# Pairing strands and covering helices on GpW

The GpW protein from Alphaproteobacteria poses two chemical problems at one site. Its strands offer backbone groups that need hydrogen-bond partners, flanked by charged side chains, while its helices present greasy patches that need covering. An 89-residue minibinder has to accommodate both.

Every structure here is predicted, and every binding outcome is inferred from those models, with nothing measured.

The target sequence: MTVKFRYKGRSFGSAQSLGAALKRDMAQTVDRALRGAASASGAQIRKTGKGYEIEGTPDQLARFNRRLR

The starting binder: SSLREAERVAANLVKNYGLRVLSVEELDDGSARIRAEFSEEEVEEQYRSALENSRSGDEFKRRLIEANPAFAEVLEGLEVEYEGEEENQ

Predicted starting complex, target first:
Amino acid sequence: MTVKFRYKGRSFGSAQSLGAALKRDMAQTVDRALRGAASASGAQIRKTGKGYEIEGTPDQLARFNRRLR
Amino acid sequence: SSLREAERVAANLVKNYGLRVLSVEELDDGSARIRAEFSEEEVEEQYRSALENSRSGDEFKRRLIEANPAFAEVLEGLEVEYEGEEENQ
């Protein structure tokens, strides 16, 4: 007996395949949140492999942080 | 100062997004730079633990959301069925 998973209209037959899809969407959520905060604040953002560089003045970083949850 | 504000951002990234902060530094022009990365290993462990310790889809989602509050919206789209014996078919 296996646990059945549905995510975004797709069925997944294993926890491993669901985990891969979730990791991708969580990474996209982080990317969208950080880029949105950068755009709203004027802070700069660069993607660095599996990470990010965020750069700004005190005012930009304060605004950036307010736009994050 | 830019460093103080950057440290506040870094704390938020760790607490609410589960990122690992690699560095926070003040630059010569008075700005600051934060370097952070997504830790796939931590996400995988949280996912696996939640799956193993849960008995229902609602419990699984609750455990994941508690571990990663920023992902609550993504996880609301997740449907999980913990099926029992074949007798209900």

Each variant adds mutations to the best binder so far, called the reference, and is compared with it.

## F to L at position 38, V to I at position 74

What comes of reshaping two hydrophobic side chains? The variant is expected to be a comparable binder, so the start remains the reference. In binder strand 2, L38 touches target A27, giving up F38's contacts with M26 and V30 and its backbone bond to K50. In helix 4, I74 keeps target Y7 and D25 and adds M26, possibly compensating.

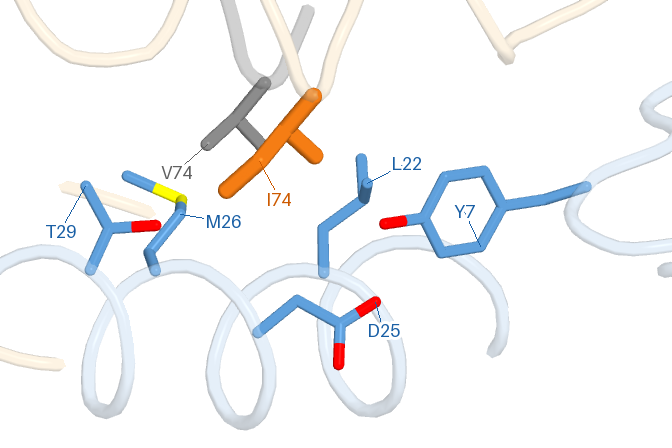
V to I at position 74 near target Y7, D25 and M26, with the old side chain gray, the new orange and target residues blue. Only one of the repeated predictions is pictured each time, with dashes for its possible hydrogen bonds; the text goes by what most predictions agree on, which may be fewer bonds.

## F to G at position 71, L to Y at position 78

What if helix 4 loses a ring and strand 3 gains one? Expected binding stays similar, and neither mutation is kept. F71 covers target M26, T29 and V30, whereas glycine only grazes M26. Y78 retains target Y7 and L18, reaches L22 and hydrogen-bonds to D25, which may offset the loss.

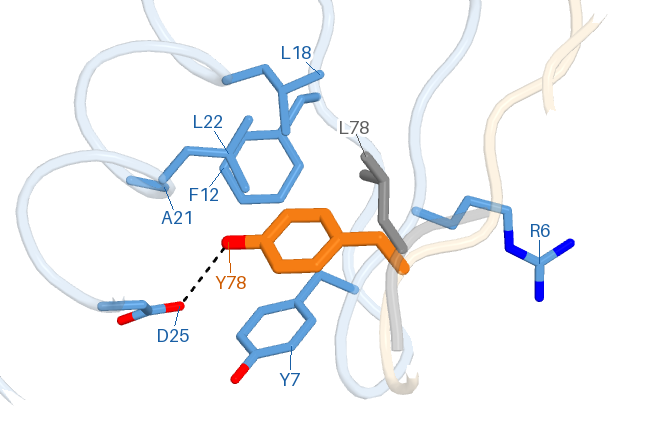
L to Y at position 78, with target Y7, L18, L22 and D25.

## A to V at position 36, F to Y at position 71

Do a branched side chain and an added hydroxyl matter? This variant is expected to bind about as well as the reference, which stays. Binder V36 preserves the backbone bond to target Y52, and Y71 covers target M26, T29 and V30 just as phenylalanine does.

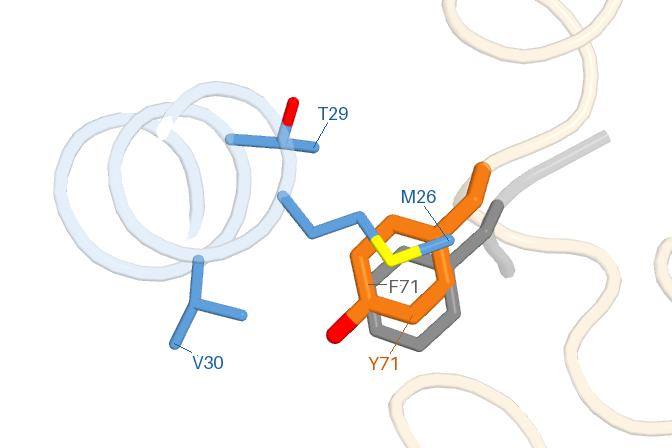
F to Y at position 71, with target M26, T29 and V30.

## L to F at position 75

How does an additional ring in helix 4 fare? It is expected to give an equivalent binder and is not retained. Leucine touches target M26, and phenylalanine extends to L22 as well. The chemistry suits this greasy patch, but broader coverage brings no evident benefit.

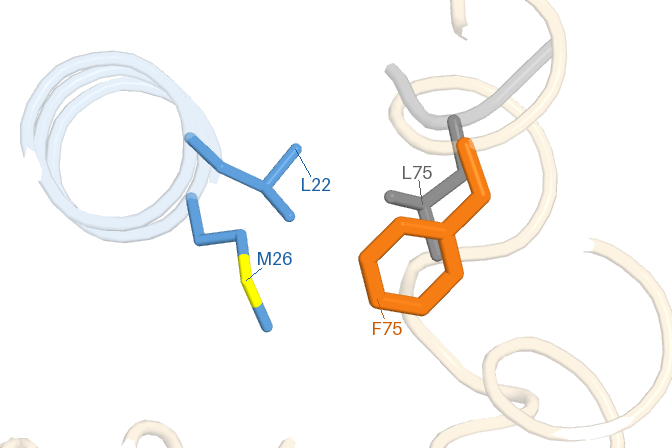
L to F at position 75, beside target L22 and M26.

## A to P at position 6, E to R at position 81

What follows from a proline in helix 1 and a charge reversal in strand 3? Predicted binding is much the same, leaving the reference in place. P6 rests against target L61, which alanine only brushes, while binder S2 loses target P58. R81 keeps the backbone bond to target K4, an interaction that needs no particular charge.

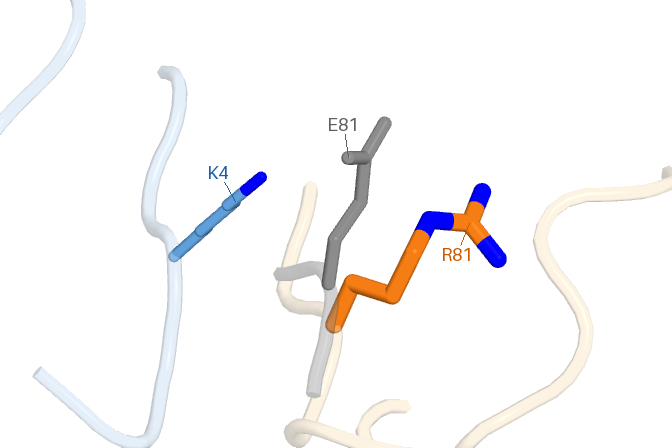
E to R at position 81, beside target K4.

## A to N at position 32, A to V at position 36

What happens when two alanines in strand 2 grow? The result is expected to be neither a stronger nor a weaker binder, and is set aside. N32 and V36 keep their backbone bonds to target G56 and Y52, adding side-chain contact with L61 and Y52, respectively. Binder S2 and S31 lose target P58 and G56, perhaps cancelling those gains.

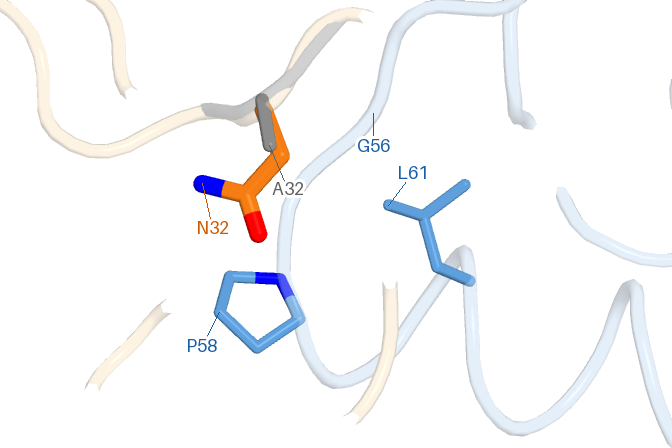
A to N at position 32, with target G56, P58 and L61.

## F to L at position 71

Does it matter whether this helix 4 residue is aromatic? With leucine, the design is expected to be a similar binder, and the reference stands. L71 holds target M26 and T29 but no longer reaches V30. Together with the glycine and tyrosine variants, this suggests a permissive position.

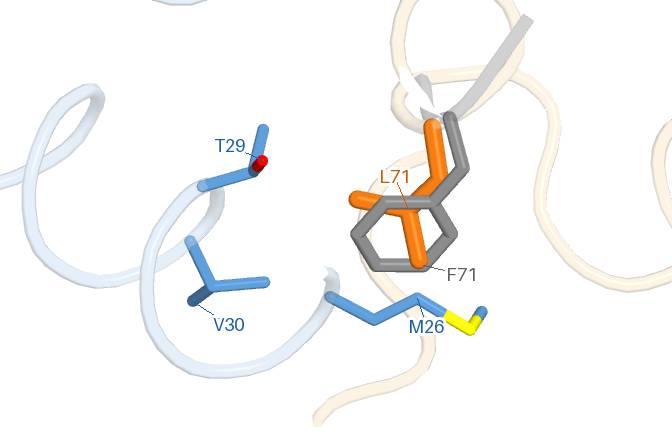
F to L at position 71, with target M26, T29 and V30.

## F to L at position 38, V to I at position 43

What if position 38 shrinks while position 43 grows? Expected binding is about level, so neither mutation carries forward. L38 again trades target M26, V30 and the K50 backbone bond for A27. In binder helix 2, position 43 shifts from target K23 to M26, plausibly covering some of what the ring vacates.

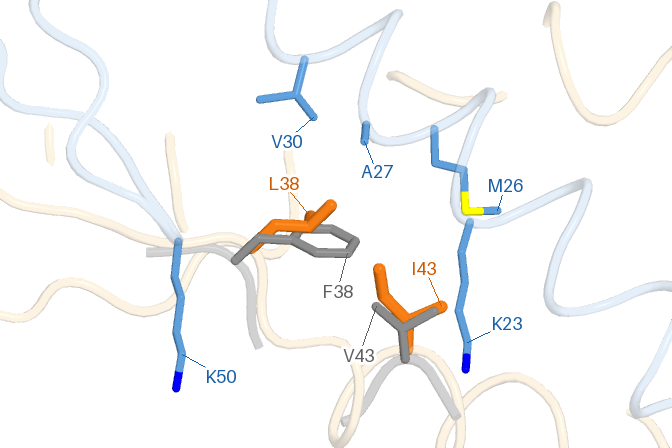
F to L at position 38 and V to I at position 43, with target K23, M26, A27, V30 and K50.

## A to E at position 32

How does strand 2 take an acidic side chain here? The variant is expected to be a comparable binder and is not adopted. Like asparagine, E32 keeps the backbone bond to target G56 and touches L61, while binder S2 and S31 lose their contacts. The backbone pairing seems indifferent to these side chains.

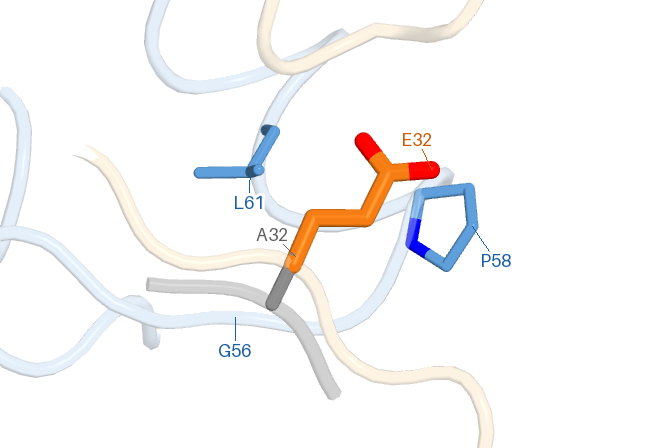
A to E at position 32, with target G56, P58 and L61.

## F to V at position 38, Y to T at position 47

What is the effect of removing two interface rings? Predicted binding stays about the same, as does the reference. V38 keeps the backbone bond to target K50 but loses M26 and V30. In helix 2, Y47 lies across target A15, L18, G19 and L22 and hydrogen-bonds to the A15 backbone, whereas threonine merely skims G19 and L22. Binder V74 gains a backbone hydrogen bond to target Y7, but the contacts do not explain why so much loss is tolerated.

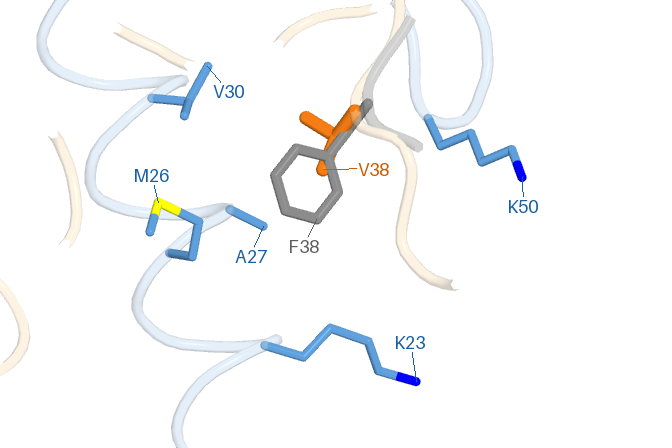
F to V at position 38, with target M26, V30 and K50.

## E to F at position 81

What does a ring do in place of this strand 3 acid? It is expected to make an equally strong binder and is not kept. F81 preserves the backbone bond to target K4 and leans on that lysine, whose long carbon chain can suit a ring. Elsewhere, binder L78 gains target F5, while binder Y47 loses target A15 and L18.

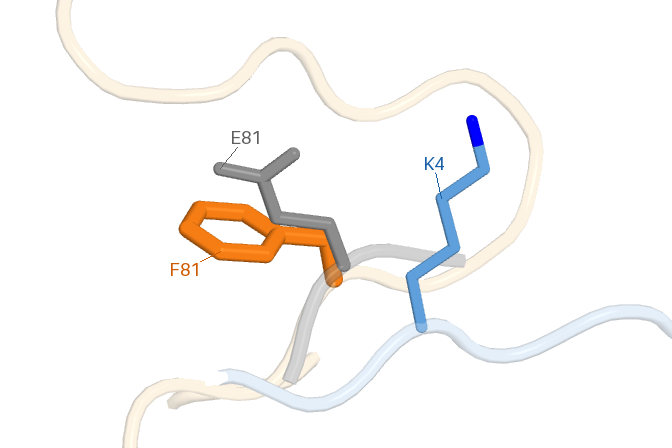
E to F at position 81, beside target K4.

## E to M at position 81

How does a flexible, nonpolar residue compare? Expected binding is essentially unchanged, so glutamate stays. M81 makes the same backbone bond to target K4. Acidic, basic and nonpolar residues all keep it, suggesting that this position works mainly through its backbone.

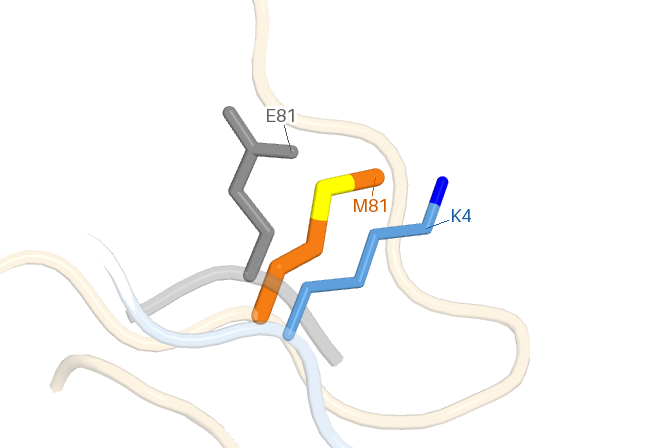
E to M at position 81, beside target K4.

## N to S at position 12

What does a shorter polar side chain do in helix 1? This variant is expected to be a stronger binder and becomes the reference. S12 keeps asparagine's hydrogen bond to target N65 and also touches L68. Binder Y17 gains target V30, and binder I34 gains target I54. Serine may let the surfaces settle closer, although binder R33 now approaches the like-charged target R46 and binder E44 loses its packing against target K23.

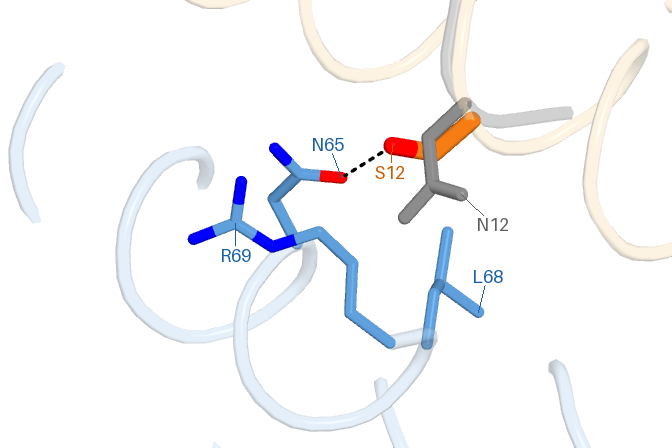
N to S at position 12, with target N65, L68 and R69.

## E to Q at position 73, E to T at position 83

What if two acids become neutral? The variant is expected to bind on a par with the S12 reference, which stays. In helix 4, Q73 keeps target T29 but loses the salt bridge to R32. In the binder's terminal loop, T83 keeps the backbone bond to target T2 without glutamate's additional hydrogen bond and packing. Binder Y47 gains a hydrogen bond to the target G19 backbone, possibly compensating.

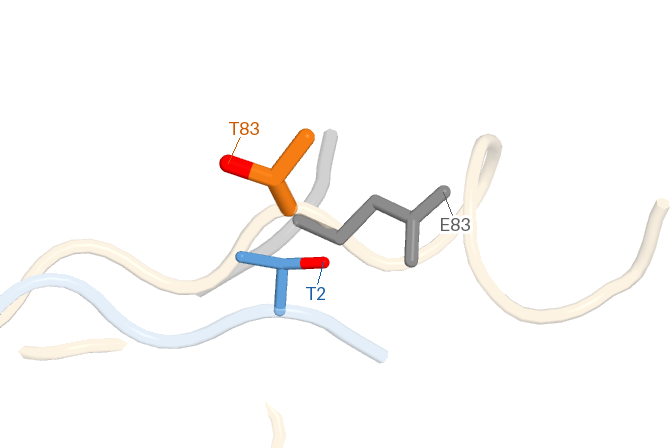
E to T at position 83 beside target T2, with the old binder overlaid on the new pose.

## E to Q at position 79

Does this strand 3 charge matter? Without it, the design is expected to be a similar binder, and the mutation is dropped. Q79 retains the backbone bond to target R6 but cannot form glutamate's salt bridge. The bridge from binder E44 to target K23 also disappears, suggesting that neither contributes much.

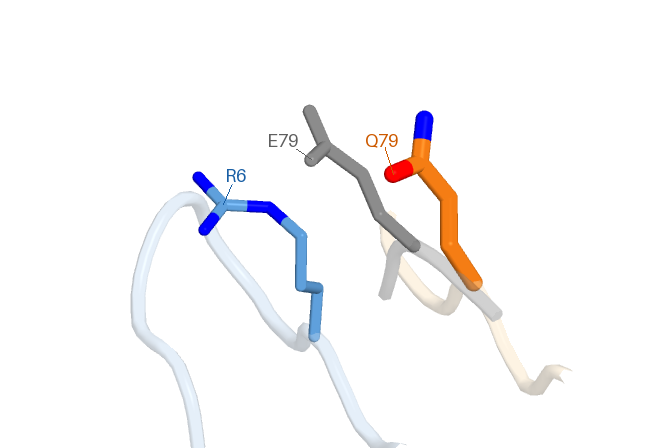
E to Q at position 79, beside target R6.

## K to R at position 15, G to H at position 77

What comes of exchanging basic residues and replacing a glycine? The result is expected to be a stronger binder, and both mutations join the reference. In helix 1, neither K15 nor R15 contacts the target consistently. In helix 4, H77 keeps the backbone bond to target K8 and adds packing against it, while binder E79 loses its salt bridge to target R6. The new packing is a plausible cause, but neither mutation is tested alone.

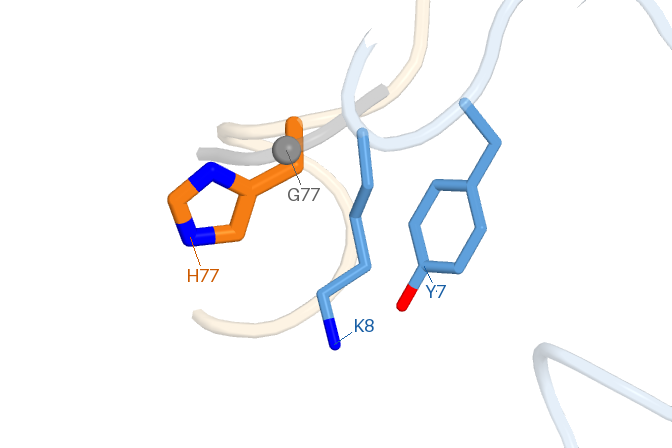
G to H at position 77, with target Y7 and K8.

## What GpW wants from a binder

The best design overall carries S12, R15 and H77. It is expected to be a stronger binder than the start, and its interface is modelled with confidence.

Its sequence: SSLREAERVAASLVRNYGLRVLSVEELDDGSARIRAEFSEEEVEEQYRSALENSRSGDEFKRRLIEANPAFAEVLEHLEVEYEGEEENQ

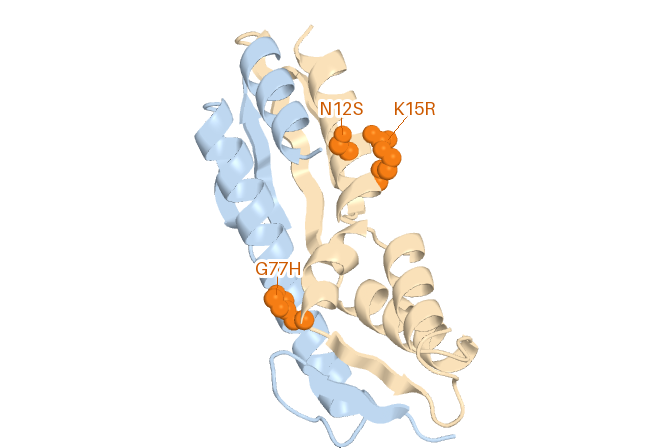
The final complex, with the target pale blue, the binder pale orange and the mutated side chains as orange spheres.

The predictions favor backbone pairing along two target edges: binder positions 32, 34, 36 and 38 with target G56, I54, Y52 and K50, and binder positions 77, 79, 81 and 83 with target K8, R6, K4 and T2. Several accept varied side chains, especially 32 and 81.

Nonpolar surfaces cover the target helices. Binder V9, L13 and Y17 meet the patch around target L61, F64 and L68, though no variant tests them. Binder F38, Y47, F71 and V74 cover the stretch from target A15 to V30, with considerable latitude in size.

Within that frame, the predictions favor a small hydrogen-bonding residue at position 12, facing target N65, and histidine at 77 against target K8, accompanied by arginine at 15. No variant is predicted to bind more weakly, so no side chain is ruled out. What to avoid is relying on extra bulk near target M26 or L61, or on salt bridges to target R6 and R32, since changing these leaves predicted binding about where it is.